A minibinder against a Snodgrassella thioesterase domain

The surface our binder covers is made of a helix near the target's C-terminus, the loop leading into it, and the neighbouring strands. It offers a mix of small side chains, hydrophobic patches and charges. The target is a thioesterase domain-containing protein from Snodgrassella, and the binder is a helical miniprotein of 64 residues. Nothing here has been measured: every structure and every outcome is a computed prediction.

The target: MPAQPELFKALFNHYLNLPHCRWLKIYGDCSTNEPVISINWRDELIENTDSGNIHGGVITTLVDMASACSLAALFQQFETTATLDMRIDYLKQPTAHQSIHVRAHCYKHEGQIAFIRSHCFQEDENQPFALGMATFIHTPLSETEKQALQKYLQQEQAK

The starting binder: SSYSSRVRRYFPFLYILFLYLVEEGYSDEEIKRELMSFLRRHGADVSERDARRMIREFYRRKRN

At the outset, the binder's first helix lies along the target helix from T144 to Y152, while its second helix meets T80, T139 and E145. Residues numbered above 64 are always the target's, and lower numbers are the binder's unless I say otherwise. Each round edits the running best and is compared with it.

We begin in the second helix with F38Y and R41Q. F38 rests against T80 and E145, and R41 forms a salt bridge with E145. Predicted affinity is far lower, and the model cannot place the binder reliably. Burying a new hydroxyl could be costly, as could losing the charge, and this round cannot separate the two.

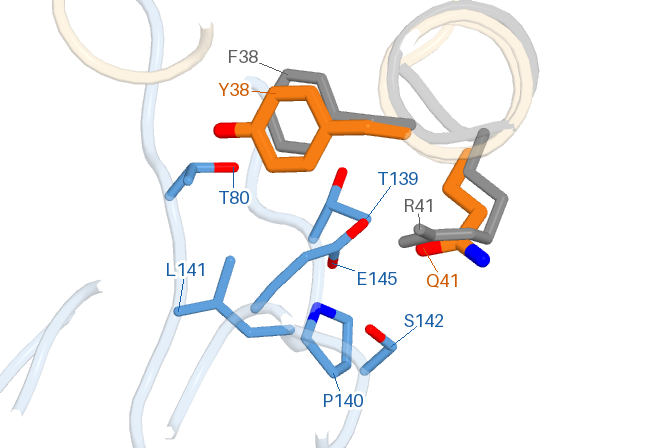
F38Y and R41Q, laid onto the earlier pose near T80 and E145, with old side chains gray, new ones orange and target residues blue. These views use one predicted model apiece and draw its polar contacts as dashes; only those that persist from model to model count as bonds in the text.

Round two makes R41L alone, replacing that same partner of E145. It is predicted to be very harmful, again leaving no trustworthy pose. Leucine cannot pair with a carboxylate, so I infer that positive charge matters here.

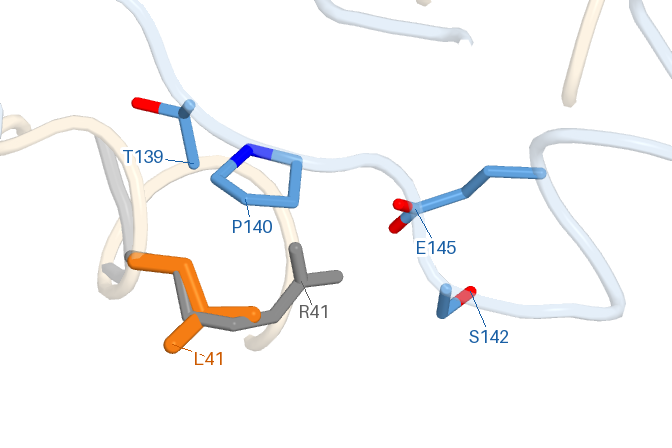
R41L, laid onto the earlier pose beside T139, P140, S142 and E145.

Round three brings R9Q, P12D and E23D to the first helix. R9 only grazes the target's D64, A82 and T83, P12 has no lasting contact, and E23 pairs with K151. This variant outperforms the start in silico and becomes the running best. Q9 lies against A82 and hydrogen-bonds to the backbone of T83, D12 brushes the target's L18, and D23 keeps the salt bridge. Y10 and F13 also settle onto T80. Glutamine's amide suits an exposed backbone, and removing a proline may steady the helix, but the credit stays with the group.

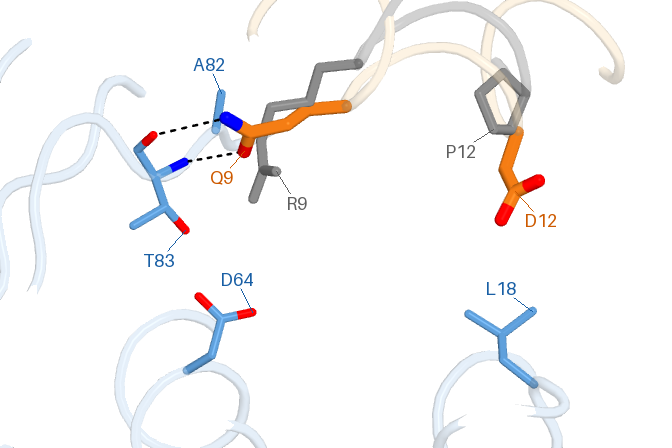
R9Q and P12D, with the target's L18, D64, A82 and T83.

Next is S2N, in the N-terminal loop, where serine makes no regular contact with the target. The edit is predicted to be harmless, with no real gain, and serine stays. Asparagine finds no partner either, as we might expect this far from the interface.

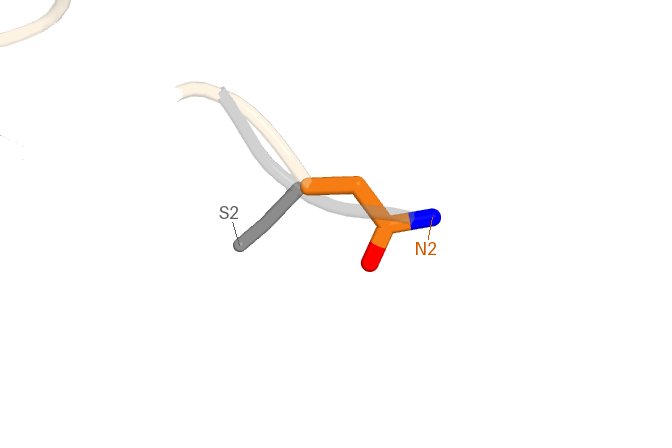
S2N, with no target residue near enough to draw.

Round five pairs S27T with A44I, both at loop positions off the interface. The result is a better predicted binder, and both edits are carried forward. Neither new residue engages the target, although R41 gains a hydrogen bond to the backbone of P140. Perhaps the branched side chains adjust how the helices sit, but their own contacts do not explain the gain.

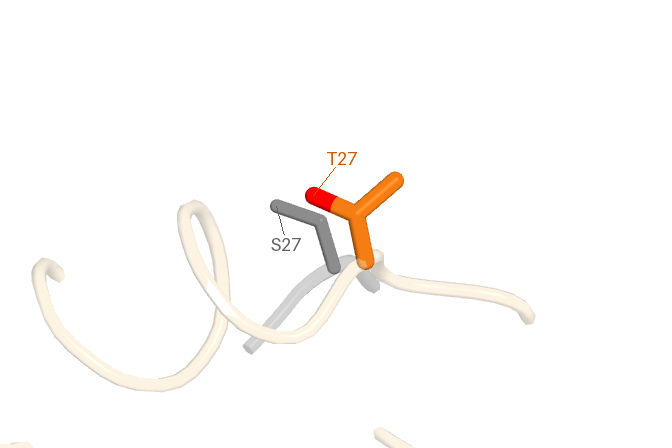
S27T, with no target residue close enough to show.

Now we try F13L, I16V and E24Q. F13 nestles among T80, L141, E145 and L149, I16 lies on A148, L149 and Y152, and E24 just reaches K151. By the model, this design is less likely to bind, so we set it aside. L13 touches only F78 and T80, V16 loses L149, and Q24 has no steady partner. Q9 and Y10 also slip off the strand at A82. The smaller side chains probably underfill the hydrophobic patch around L149.

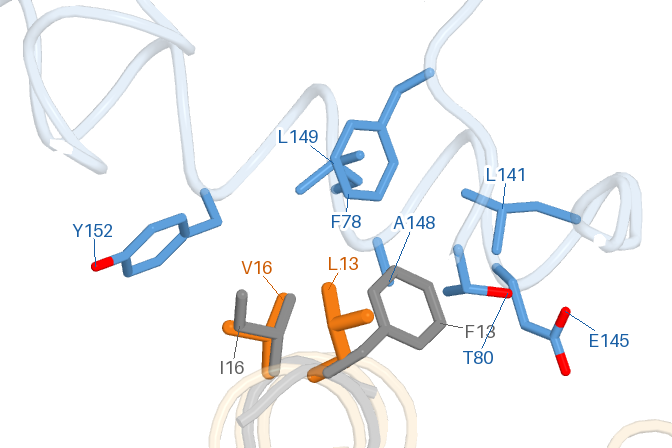
F13L and I16V among F78, T80, L141, E145, A148, L149 and Y152.

Round seven, Q9R, restores the original residue where glutamine meets A82 and the T83 backbone. Predicted affinity is lower, and we keep Q9. Arginine merely skims A82, the hydrogen bond disappears, and Y10 loses A82 too. The shorter, neutral amide seems to fit the strand better, which suggests that it contributed in round three.

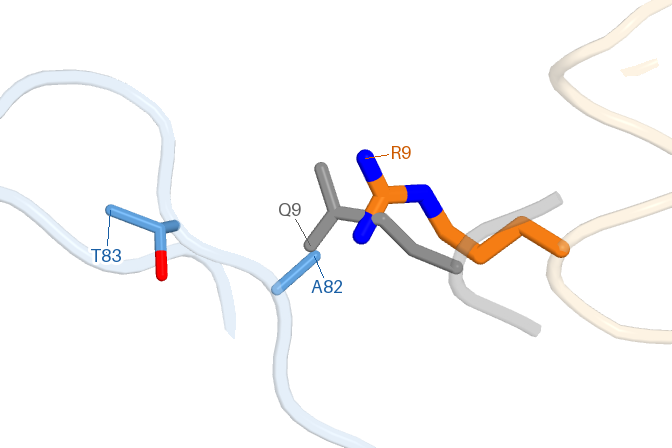
Q9R beside A82 and T83.

Then come L21V and R41K. L21 lightly touches T144, while R41 holds E145 and the P140 backbone. The pair underperforms in silico and is dropped. V21 still brushes T144, and K41 keeps both polar interactions and adds packing on T139. However, Q9 leaves the strand, Y10 leaves T80, and the binder's E34 comes close to the like-charged E145. Lysine can evidently make the salt bridge, but either edit might be shifting the rest of the binder.

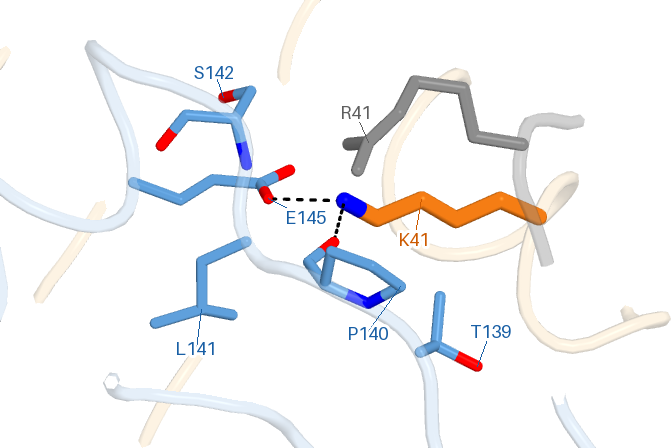
R41K with T139, P140, L141, S142 and E145.

Round nine combines F13V, D23S and R41K, changing the ring beside L141 and L149 and the partners of K151 and E145. The combination is a much poorer predicted binder, with no dependable pose. Since lysine still allowed docking in the previous round, I suspect the lost ring, the lost acid, or the accumulated changes.

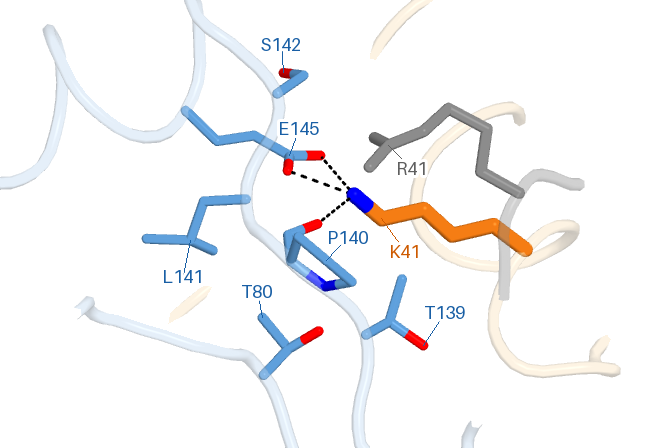
R41K near T80, T139, P140 and E145.

In round ten we have F13H, I16F and F38R. The two phenylalanines both touch T80 and E145, and I16 sits against A148, L149 and Y152. These edits are predicted to be severely harmful, and the binder's placement becomes uncertain. Polar groups at 13 and 38 may suit those packing sites badly, and a ring at 16 may crowd the target helix.

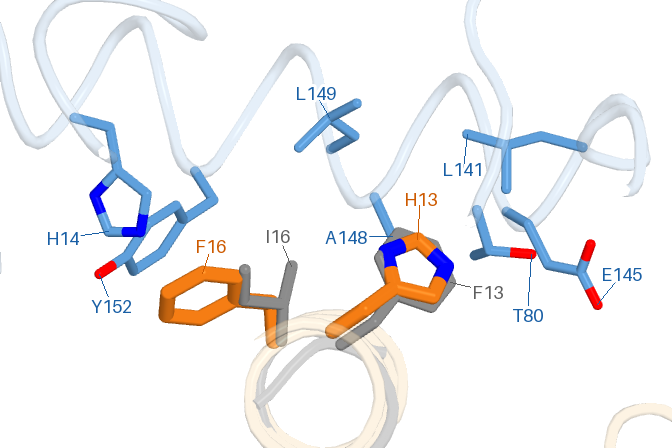
F13H and I16F, laid onto the earlier pose near T80, L141, A148, L149 and Y152.

S5P follows, at the start of the first helix, where serine has no consistent target contact. Predicted affinity is about the same, so the running best stands. Proline also stays clear of the target, and a helix usually tolerates it in the first turn.

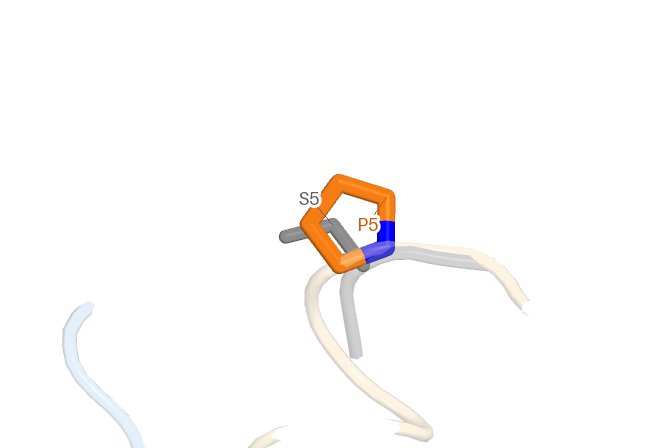
S5P, with no target residue within drawing range.

Round twelve makes Q9D, F13N and F38M. Q9 holds the strand at A82 and T83, F13 reaches from T80 to L149, and F38 rests on T80 and E145. The model finds this variant far less likely to bind. D9 loses its contacts, N13 only grazes the target's Y15 and T80, and M38 retains just E145. L19 picks up Y152 and H42 packs against T80, but the hydrogen bonds from R41 to P140 and from H42 to T80 are gone. Losing both rings along with the amide probably loosens the whole interface.

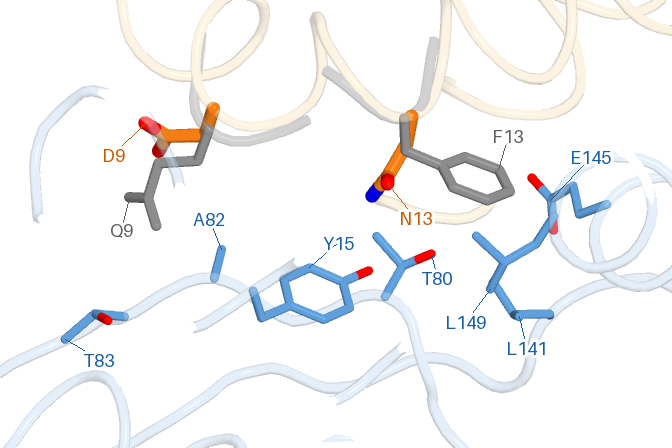
F13N and Q9D, with the target's Y15, T80, A82, T83, L141, E145 and L149.

Now consider Y20Q. The tyrosine lies across T144, Q147, A148 and K151 and hydrogen-bonds to Q147. On its own, this edit makes a much poorer predicted binder. Q20 touches A148 and Y152 and finds a hydrogen bond to Q155, but abandons T144, Q147 and K151. A new hydrogen bond apparently cannot replace a broad ring lying over the small A148 and its neighbours.

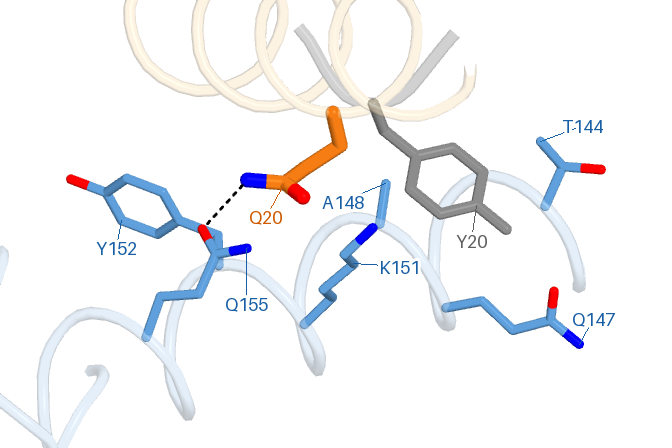
Y20Q against T144, Q147, A148, K151, Y152 and Q155.

Round fourteen joins R6F with L17N. R6 leans on I137, and L17 on E145. The design underperforms badly in silico. F6 actually spreads over A82, L84 and I137, and N17 still touches E145, but F13 loses its contact with that glutamate. A polar residue at 17 may disturb the packing beside F13, or the new ring may tilt the helix. Either way, extra contacts need not improve the prediction.

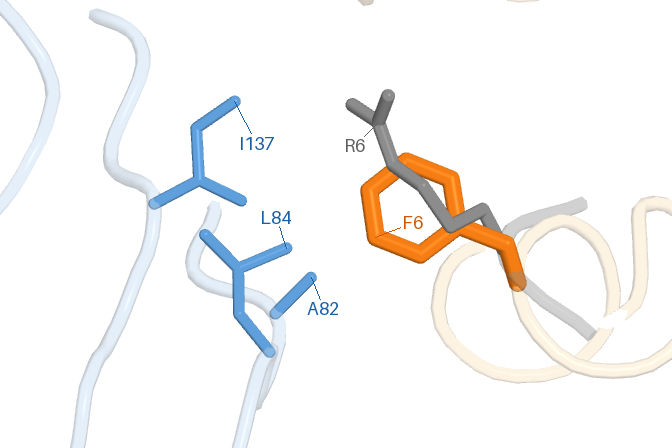
R6F with A82, L84 and I137.

The next edits are Y10M, D23L and E24Q. Y10 covers T80 and A82, D23 pairs with K151, and E24 lies at that lysine's edge. Predicted affinity is much lower. M10 scarcely reaches T81 and A82, L23 only brushes K151, and Q24 makes no lasting contact, although R41 gains a backbone hydrogen bond to Q112. The likely costs are the ring on the strand and the negative charge near K151.

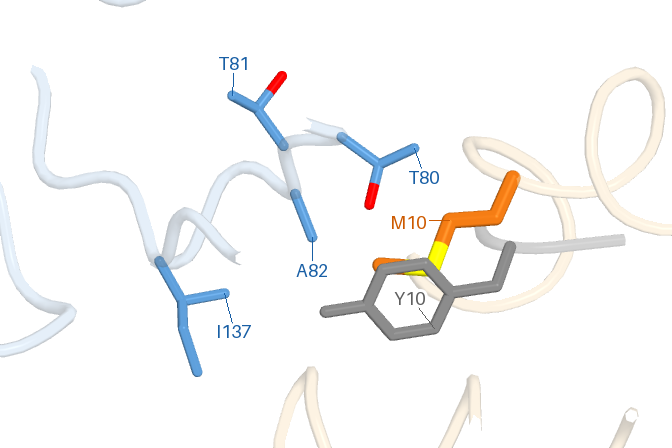
Y10M beside T80, T81, A82 and I137.

Round sixteen is H42R, at the end of the second helix, where histidine hydrogen-bonds to T80 and rests on T139. The edit is predicted to be helpful, and it joins the running best. Arginine keeps both interactions, packs against T80 and adds a salt bridge to E145. Y10 also gains T81, and F13 gains F78. Arginine's length and reliable charge seem to let it link the strand to the helix.

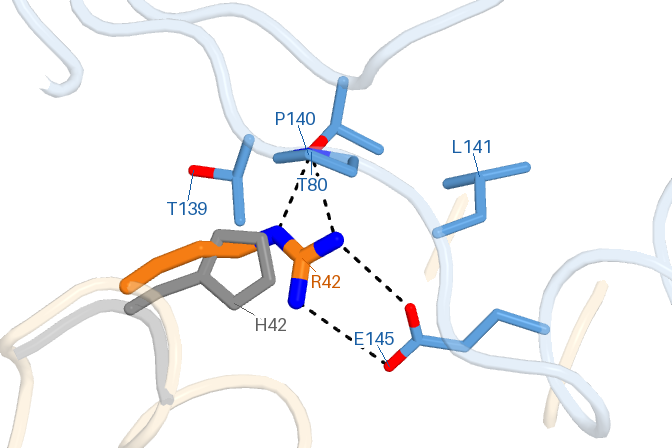
H42R with T80, T139, P140, L141 and E145.

We turn to Y10F and F38L. Y10 now spans T80, T81 and A82, and F38 touches T80 and E145. This is a poorer predicted binder, and neither edit is kept. F10 retains only T80, and L38 only E145. L17 gains T144, but R6 leaves I137 and Q9 lets go of A82 and T83. Either the missing hydroxyl or the missing ring could be weakening the hold on the strands.

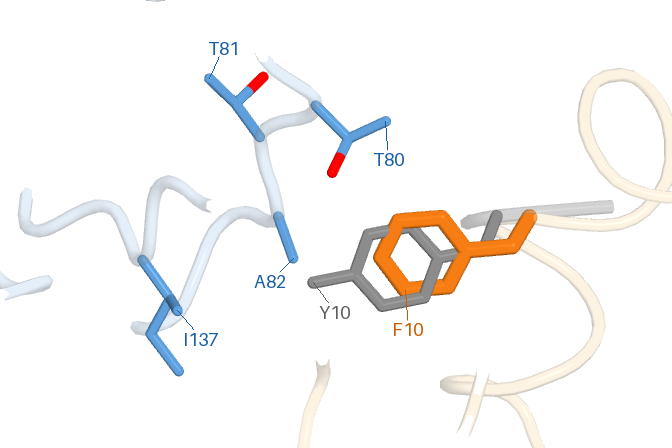
Y10F near T80, T81, A82 and I137.

Round eighteen makes I55V in the third helix, at a position with no stable target contact. The variant is about as likely to bind, by the model, and isoleucine stays. Valine is equally remote from the target, and the fold presumably tolerates one carbon fewer.

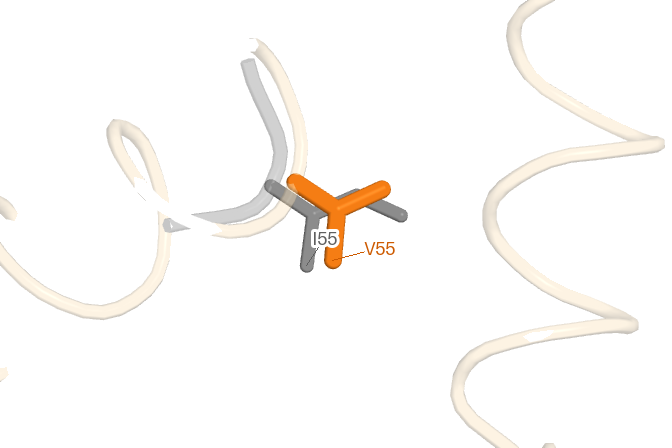
I55V, with no target residue near enough to appear.

The overall best is therefore the design from round sixteen, carrying R9Q, P12D, E23D, S27T, A44I and H42R. It is a far better predicted binder than the start, and the model is confident of its interface.

Its sequence: SSYSSRVRQYFDFLYILFLYLVDEGYTDEEIKRELMSFLRRRGIDVSERDARRMIREFYRRKRN

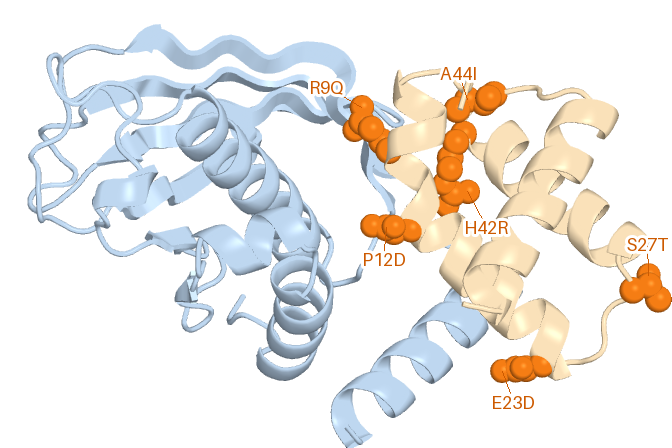
The final complex, with the target pale blue, the binder pale orange and side chains that differ from the start as orange spheres.

So what does this target want? The predictions favor positive charge around E145, supplied by arginines at 41 and 42, with tyrosine at 20 lying across the target helix and glutamine at 9 meeting the T83 backbone. Single edits support each of those choices. Grouped edits suggest, less firmly, keeping the rings of Y10, F13 and F38 around T80, hydrophobic side chains at 16 and 17, and an acid at 23 facing K151.

The predictions argue against neutralizing position 41, lengthening Q9 to arginine, or swapping the interface rings for smaller or more polar side chains. They are indifferent to the edits tried at 2, 5 and 55, and they favor a binder that holds the target's helix and strands together.